# Sequence variants of a minibinder against a β-hydroxyacyl-ACP dehydratase

The target is a β-hydroxyacyl-ACP dehydratase from an unclassified member of Candidatus Omnitrophota: MAAFCFIDGVLELKKNESVTAFYALKGTEEFLEDHFKGFPIMPGVLVFEALKQAAVLLLADLEAKGRAFRLVEADDLKFGRFVKPENRLNIFARLLKKEGSRYFFEGRVDLAAETVRKALTAHFTLEGV

The starting design is a 63-residue minibinder: GLTDRDWRILEAYLGNPKDEPELVREFRDRFLALSEEEQRKKLERYRSYFEYVAGSPDKFKIQ

The two are predicted to dock like this:
């Protein structure tokens, strides 16, 4: 499987605190073809990957460059609306605490074109490899 | 038939959006109308995304 990059840019990074990034779907992403005709969506698990990638950017600002992180757990995961080919995502992750090599986050992904529409919220834990 | 694990993969893949229950139902209906072979093929594709993101769908607790 090809690697995905779901971070088109960083809108704000507050060191040791939080990051806000964005991803504008191009409409040509390979995962949009996995569904039925007339039903192109970004899979929920990949919406979460965008959130994970934003969190990794925050941790890369705090840790030595090139440090890898793995997902330990994603919990309290809630989905609001489907993400569609014309959408732009605003991706927010906030570091809640660090315990040893584990970093605990809360996060949210919103549809930028619908200011009150959530695509995903989650709590999740990353661990330095 | 689909196992409980297969259903969790399908629901987690879709994201089960609470604001769009009709679209979730449409997807489920169209998935269930597929042959068993095509269902299995799609589930393997969906599972590959979980492996890419986390190594396992078991790491996701969806509300």
């Amino acid at each position: 499987m090809a690697a995905f990059c779901f971070i088109d840019g960083v809108l704000e990074l507050k060191k040791n605190e939080s990051v806000t990034a964005f991803y504008a779907l191009k409409g040509t992403e390979e995962f949009l073809e996995d569904h039925f005709k007339g039903f192109p969506i970004m899979p929920g698990v990949l919406v979460f990957e965008a959130l994970k990638q934003a969190a990794v950017l925050l941790l890369a600002d705090l840790e030595a460059k090139g440090r890898a992180f793995r997902l330990v757990e994603a919990d309290d995961l809630k989905f609001g609306r489907f993400v569609k080919p014309e959408n732009r995502l605003n991706i927010f992750a906030r570091l809640l605490k660090k315990e040893g090599s584990r970093y605990f986050f809360e996060g949210r992904v919103d549809l930028a074109a619908e200011t009150v529409r959530k695509a995903l919220t989650a709590h999740f834990t990353l661990e330095g490899v | 038939g689909l196992t409980d694990r297969d259903w969790r993969i399908l629901e987690a893949y879709l994201g089960n959006p609470k604001d769009e229950p009709e679209l979730v139902r449409e997807f489920r209906d169209r998935f269930l109308a597929l042959s068993e072979e095509e269902q299995r093929k799609k589930l393997e594709r969906y599972r590959s995304y979980f492996e890419y993101v986390a190594g396992s769908p078991d790491k996701f607790k969806i509300q």

The site combines loops, helices and an exposed strand. Binder helix 2 lies against target Phe36, Phe39 and Phe82, and the loop before it follows target residues Phe79 to Lys84. Binder helix 1 reaches target His35 and Gly44, while helix 3 runs from the target's acidic Glu30 and Asp34 to a nonpolar surface around Phe4, Val45 and Leu46. The binder's tail pairs with the target backbone from Ala74 to Leu77.

All structures and binding outcomes described here are computational predictions, not measurements. Each candidate is compared with the parent sequence, the best design at that point, and its edits are carried forward only where stated.

## A12V and D19E

With A12V in helix 1 and D19E in the following loop, the candidate outperforms the starting design in silico. Binder residue 12 only grazes the target in either form. Glu19 keeps the aspartate's contacts with target Gly80 and Arg81 and adds a salt bridge to Arg81, although the binder's tail loses some backbone hydrogen bonds. The longer reach of glutamate is a plausible source of the gain, but the edits are not tested separately. Both enter the parent sequence.

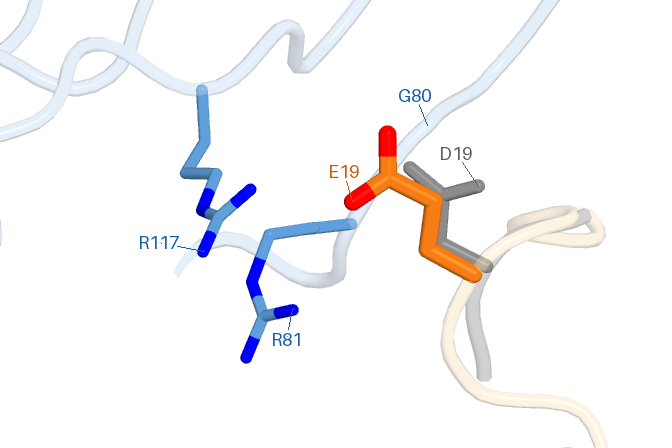
D19E is shown with target Gly80, Arg81 and Arg117, with the old side chain in gray, the new one in orange and target residues in blue. The close-ups each come from a single predicted structure, whose polar contacts are dashed; some don't hold up in repeat predictions, and the text doesn't count them.

## R45H

The predicted effect of R45H, in helix 3, is neutral. Binder Arg45 forms salt bridges with target Glu30 and Asp34, whereas the shorter histidine rests against Asp34 and hydrogen-bonds to it. Charge pairing at this position therefore appears dispensable.

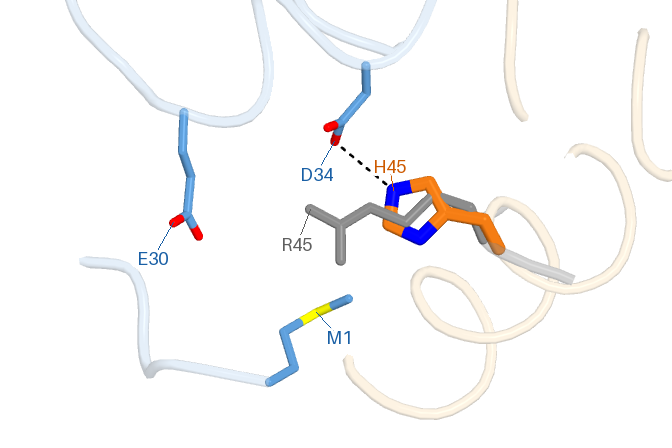
R45H is shown with target Met1, Glu30 and Asp34.

## V12L and Y13F

A candidate carrying V12L and Y13F in helix 1 performs on a par with the parent sequence in silico. Binder Leu12 remains at the margin of the interface. Phe13 lacks the hydroxyl that hydrogen-bonds to target His35, but its ring still lies against His35 and Pro43, and its backbone still bonds to Gly44. These retained contacts may matter more than the hydroxyl.

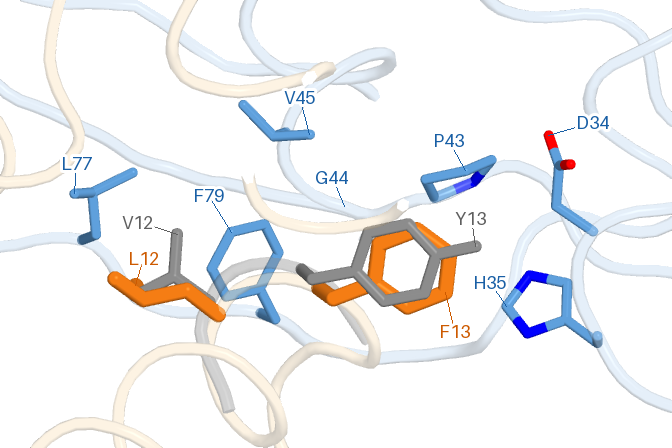
Y13F and V12L are shown with target residues including His35, Pro43, Gly44 and Val45.

## E20W

E20W, in the loop before helix 2, underperforms in silico. Binder Glu20 lies along target Arg81 and Phe82, accepts a hydrogen bond from the Phe82 backbone and forms a salt bridge with Lys84. Tryptophan finds no stable contact, and neighboring binder Glu19 loses its hold on target Gly80. A carboxylate probably suits this basic target loop in a way that a bulky, neutral ring cannot.

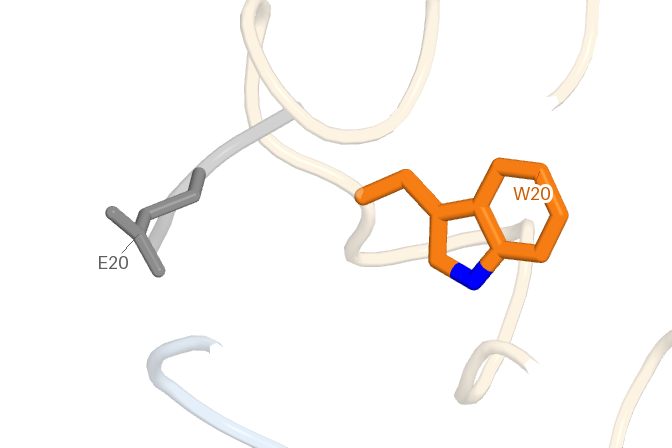
E20W is shown with the old binder laid onto the new pose.

## E20R and L34R

For the loop edits E20R and L34R, the predicted effect is strongly negative. Binder Arg20 gives up the glutamate's polar bonds and only brushes target Phe39 and Phe82, while Arg34 loses the leucine's contact with target Phe36. The binder shifts, and its Tyr13 loses its original hydrogen bonds to target His35 and Gly44. Repulsion from target Arg81 and Lys84 could contribute, as could the loss of a nonpolar contact at binder position 34.

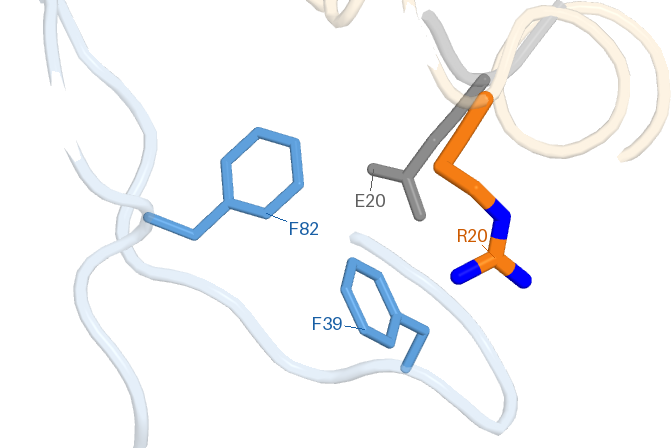
E20R is shown with target Phe39 and Phe82, with the old binder laid onto the new pose.

## R28Y and K61Y

Combining R28Y in helix 2 with K61Y in the tail has a positive predicted effect. Binder residue 28 makes no lasting target contact before or after. Tyr61 gives up the lysine's salt bridge to target Glu73 but stays against Glu73 and Asp75, and the tail regains backbone hydrogen bonds to target Asp76 and Leu77. Tyrosine favors extended backbones and may steady this pairing, although an effect of Tyr28 on the binder's own fold is also possible. Both edits are carried forward.

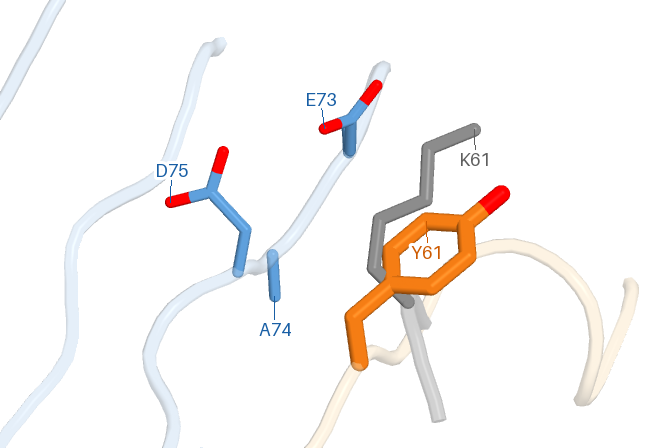
K61Y is shown with target Glu73, Ala74 and Asp75.

## R30K and I62V

R30K in helix 2 and I62V in the tail leave performance in silico about the same. Binder Lys30 still touches target Phe36 but lacks the arginine's hydrogen bond to the Lys37 backbone. The smaller Val62 no longer reaches target Phe79 and only skims Leu77. Neither lost contact seems essential.

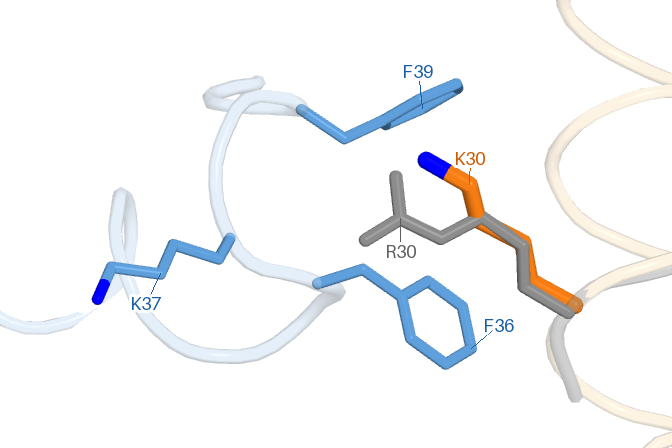
R30K is shown with target Phe36, Lys37 and Phe39.

## Y49W and I62L

The predicted effect is neutral when Y49W in helix 3 accompanies I62L in the tail. Like the tyrosine, binder Trp49 sits among target Met1, Phe4, Phe31 and Leu46 and hydrogen-bonds to Asp34. Binder Leu62 keeps the contact with target Phe79 and adds Leu77. Both edits preserve the general chemistry of their positions, which may explain why they are tolerated.

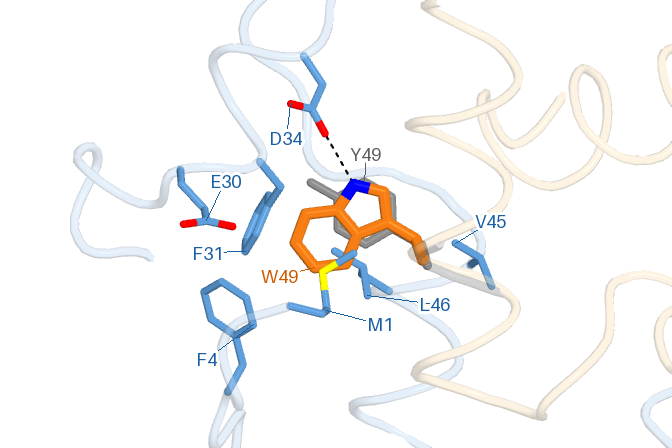
Y49W is shown with target residues including Phe4, Phe31, Asp34 and Leu46.

## F27E

The candidate with F27E in helix 2 underperforms by a wide margin in silico. Binder Phe27 nestles among target His35, Phe36 and Phe39, whereas glutamate reaches only Phe36. Binder Tyr13 also loses its hydrogen bond to target His35. The edit removes a ring from an aromatic cluster and introduces a charge with no evident partner, and both changes are likely to be costly.

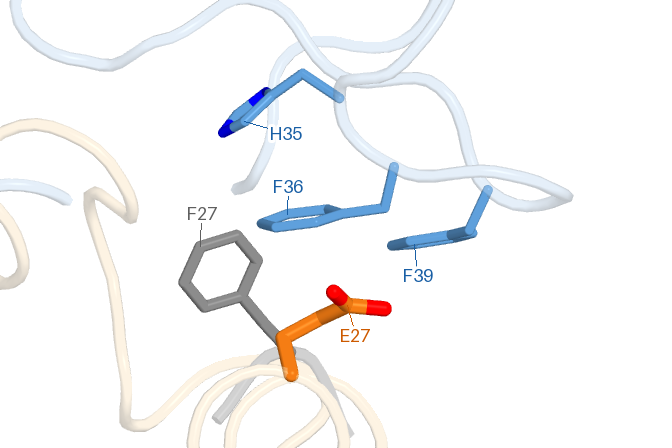
F27E is shown with target His35, Phe36 and Phe39.

## F27T and Q63L

Together, F27T in helix 2 and Q63L at the C-terminus have a strongly negative predicted effect. Binder Leu63 retains the glutamine's contacts with target Asp76, Leu77 and Lys78. Thr27 touches target Phe36, Phe39 and Phe82 but not His35, which again loses its hydrogen bond to binder Tyr13. Given the F27E result, position 27 is the likelier cause, suggesting that a small, uncharged polar side chain cannot replace the ring either. A contribution from Q63L is not excluded.

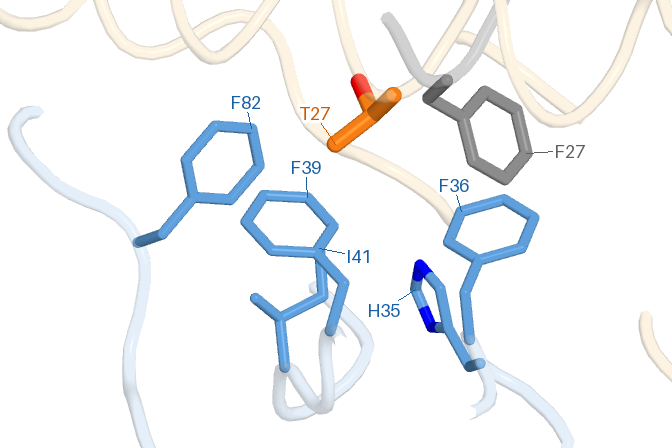
F27T is shown with target His35, Phe36, Phe39, Ile41 and Phe82.

## L23I and R45L

With L23I in helix 2 and R45L in helix 3, the candidate roughly matches the parent sequence in silico. Binder Ile23 meets target Phe39 and Phe82 just as leucine does. Leu45 stays against target Asp34 but cannot form the arginine's salt bridges. As with R45H, a positive charge seems unnecessary there.

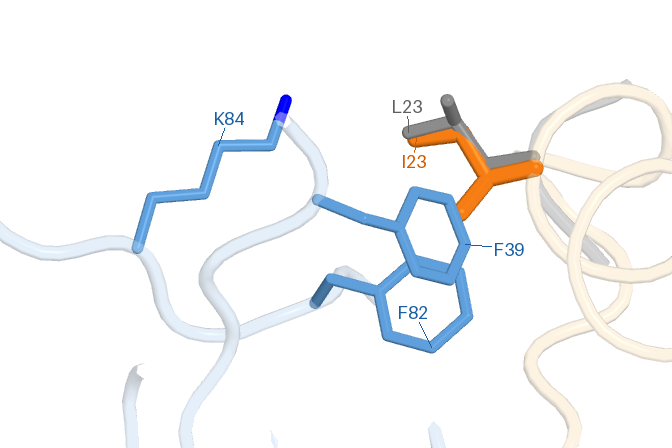
L23I is shown with target Phe39, Phe82 and Lys84.

## V12A and A54G

V12A restores the starting residue in helix 1 and A54G removes a methyl group in helix 3, with a neutral predicted effect. Binder residue 12 keeps the backbone hydrogen bond it now makes to target Val45, while Gly54 largely loses the alanine's contact with target Leu71. The tolerance of Ala12 hints that D19E matters more in the earlier pair, without proving it.

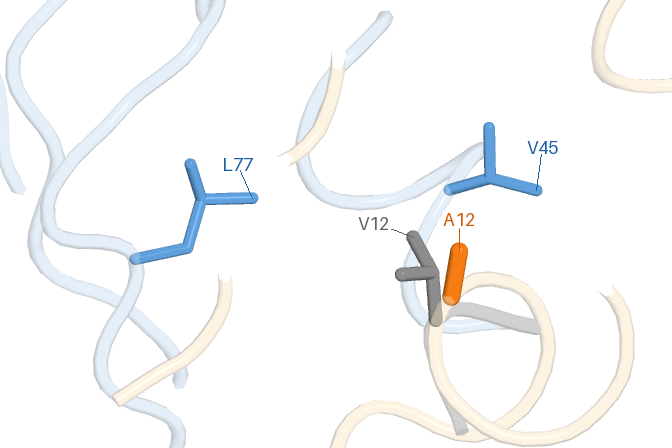
V12A is shown with target Val45 and Leu77.

## G15W

The predicted effect of G15W, in the loop after helix 1, is negative. Binder Gly15 makes only glancing contact with target Phe79, whereas tryptophan presses against Gly44, Val47, Phe79 and Leu120. Meanwhile, the backbone hydrogen bond between binder Val12 and target Val45 disappears. The added surface brings no net benefit, perhaps because the loop relies on glycine's small size or backbone freedom.

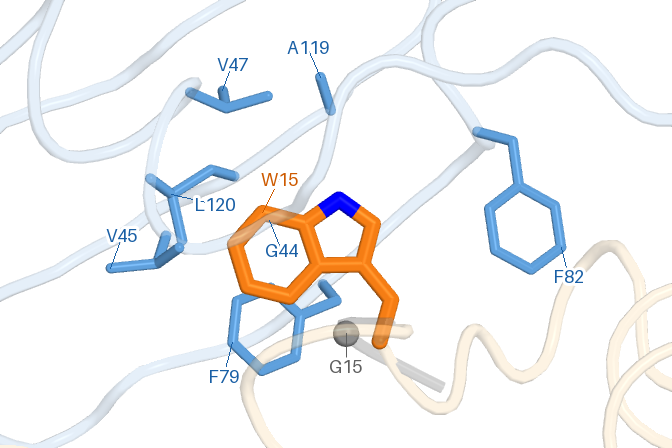
G15W is shown with target residues including Gly44, Val47, Phe79 and Leu120.

## G15V and P17E

Placing G15V and P17E in the same loop gives a candidate that greatly underperforms in silico. Binder Val15 makes firmer contact with target Phe79, but Glu17 loses the proline's contacts with target Arg81 and Phe82. Binder Val12 again loses its bond to target Val45, and binder Leu14 leaves target Phe82. Glycine and proline both shape turns, so replacing them may distort the loop, though the share of each edit is unknown.

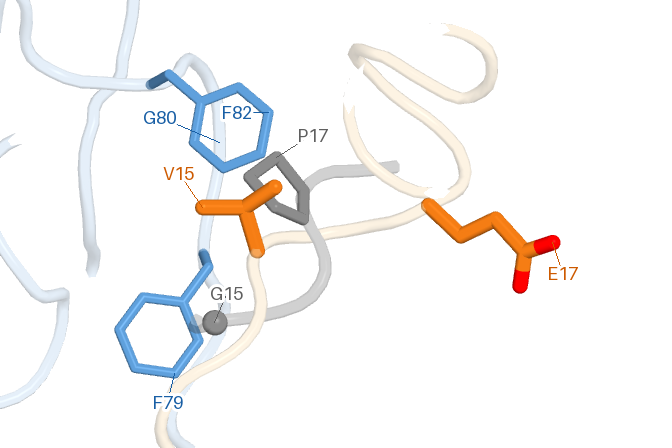
P17E and G15V are shown with target Phe79, Gly80 and Phe82, with the old binder laid onto the new pose.

## R30N and Y61K

R30N in helix 2, paired with the tail reversion Y61K, makes no appreciable difference in silico. Binder Asn30 keeps the contact with target Phe36 and drops the hydrogen bond to Lys37. Lys61 recovers its salt bridge to target Glu73 while retaining the backbone bonds to Ala74, Asp76 and Leu77. The tail can thus pair without tyrosine, and the earlier gain cannot be assigned to K61Y alone.

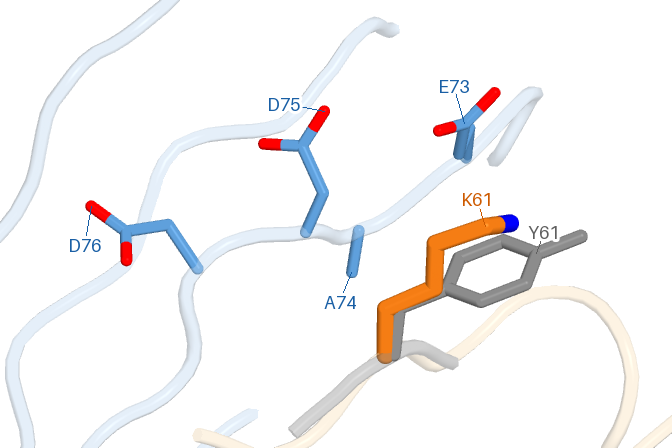
Y61K is shown with target Glu73, Ala74, Asp75 and Asp76.

## V12Y and Y49F

A candidate with V12Y in helix 1 and Y49F in helix 3 underperforms in silico. Binder Tyr12 keeps the backbone bond to target Val45 and gains nothing from its bulk. Phe49 stays among target Met1, Phe4, Phe31 and Leu46 but loses both contact and hydrogen bonding with Asp34. The contacts do not establish whether that loss, the large ring at binder position 12 or their combination is responsible.

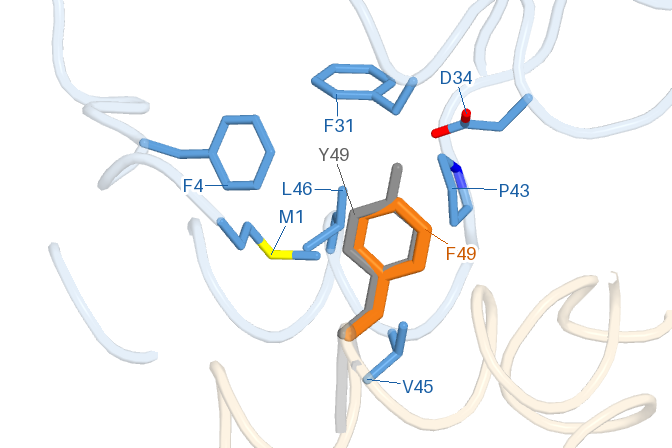
Y49F is shown with target residues including Met1, Phe4, Phe31, Asp34 and Leu46.

## F50I

The candidate with F50I in helix 3 outperforms the parent sequence by a wide margin in silico. Binder Phe50 rests on target Val45, which isoleucine scarcely reaches. New backbone hydrogen bonds appear elsewhere, joining binder Tyr13, Leu14 and Lys18 to target Val45, Gly44 and Gly80, respectively, while the bond from binder Val12 is lost. The smaller side chain may let helix 1 and its loop settle more favorably against the target. F50I joins the parent sequence.

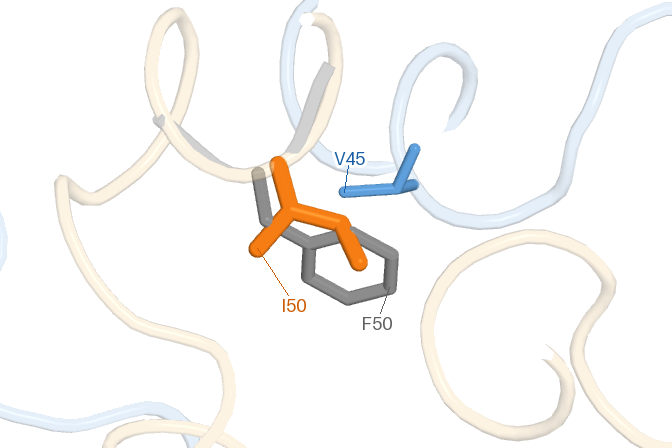
F50I is shown with target Val45.

## K42Y and Y49L

For K42Y and Y49L, both in helix 3, the predicted effect is neutral. Binder Tyr42 trades the lysine's hydrogen bonds to the backbone of target Asp34 and His35 for surface contact with those residues, and still meets Phe36. Leu49 retains only target Phe4 and Leu46. Neither a ring at binder position 49 nor its hydrogen bond to target Asp34 is indispensable in this setting, although Tyr42 may compensate.

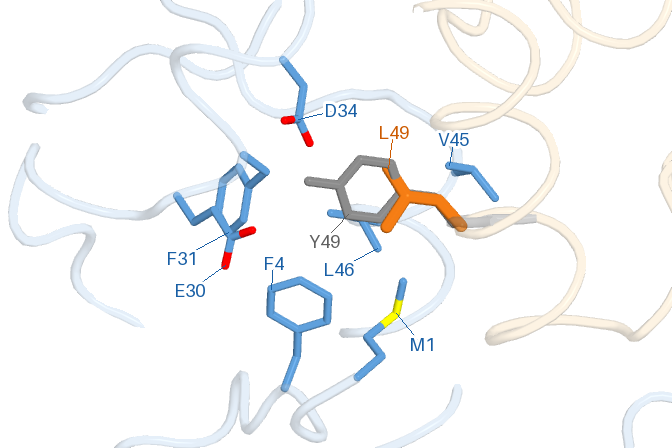
Y49L is shown with target residues including Phe4, Phe31, Asp34 and Leu46.

## E26R

E26R reverses a charge in helix 2, and the candidate performs much like the parent sequence in silico. Both side chains lean on target Phe39 without forming a salt bridge to the target. The contact probably uses their aliphatic portions, leaving the sign of the charge unimportant.

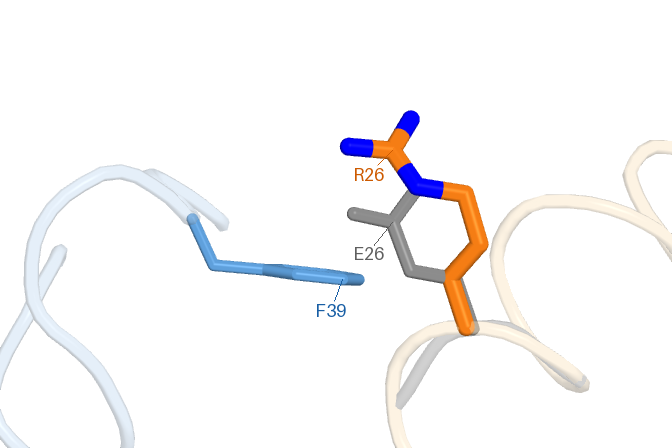
E26R is shown with target Phe39.

## The design with A12V, D19E, R28Y, F50I and K61Y

The best design overall is the F50I candidate, which also carries A12V, D19E, R28Y and K61Y. It far outperforms the starting design in silico, and its interface is predicted with confidence.

Its sequence is: GLTDRDWRILEVYLGNPKEEPELVREFYDRFLALSEEEQRKKLERYRSYIEYVAGSPDKFYIQ

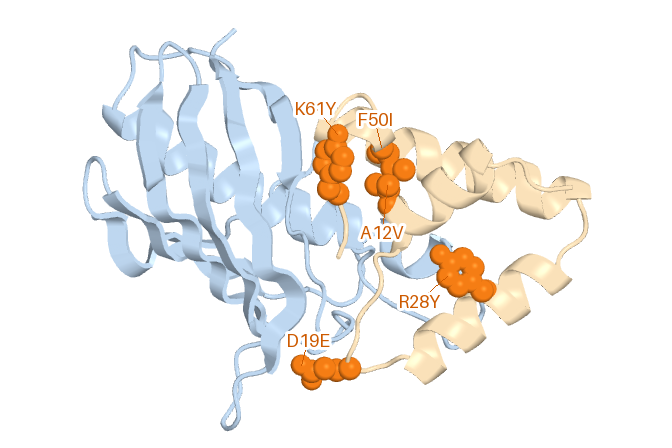
The whole final complex is shown with the target in pale blue, the binder in pale orange and the side chains that differ from the start as orange spheres.

## What this target wants from a binder

The predictions favor phenylalanine at binder position 27, set among target His35, Phe36 and Phe39, and glutamate at binder position 20, facing target Arg81, Lys84 and the Phe82 backbone. Glutamate at binder position 19 may reinforce that charge pairing. They also favor backbone hydrogen bonding from helix 1, its following loop and the tail. In the binder, this appears best served by keeping Gly15, probably Pro17 as well, and by using isoleucine in place of phenylalanine at position 50.

Binder positions 26, 30 and 45 accept changes of charge, position 61 accepts tyrosine or lysine, and positions 13, 23 and 62 accept similar side chains. Position 49 faces a largely nonpolar surface and accommodates tyrosine, tryptophan or, alongside binder Tyr42, leucine.

The predictions disfavor acidic or small polar residues at binder position 27, bulky aromatic or basic residues at 20, added bulk at 15, and the combination of V12Y with Y49F. More side-chain contact is not in itself a predicted advantage on this target, where a smaller residue that lets the backbones meet can serve better.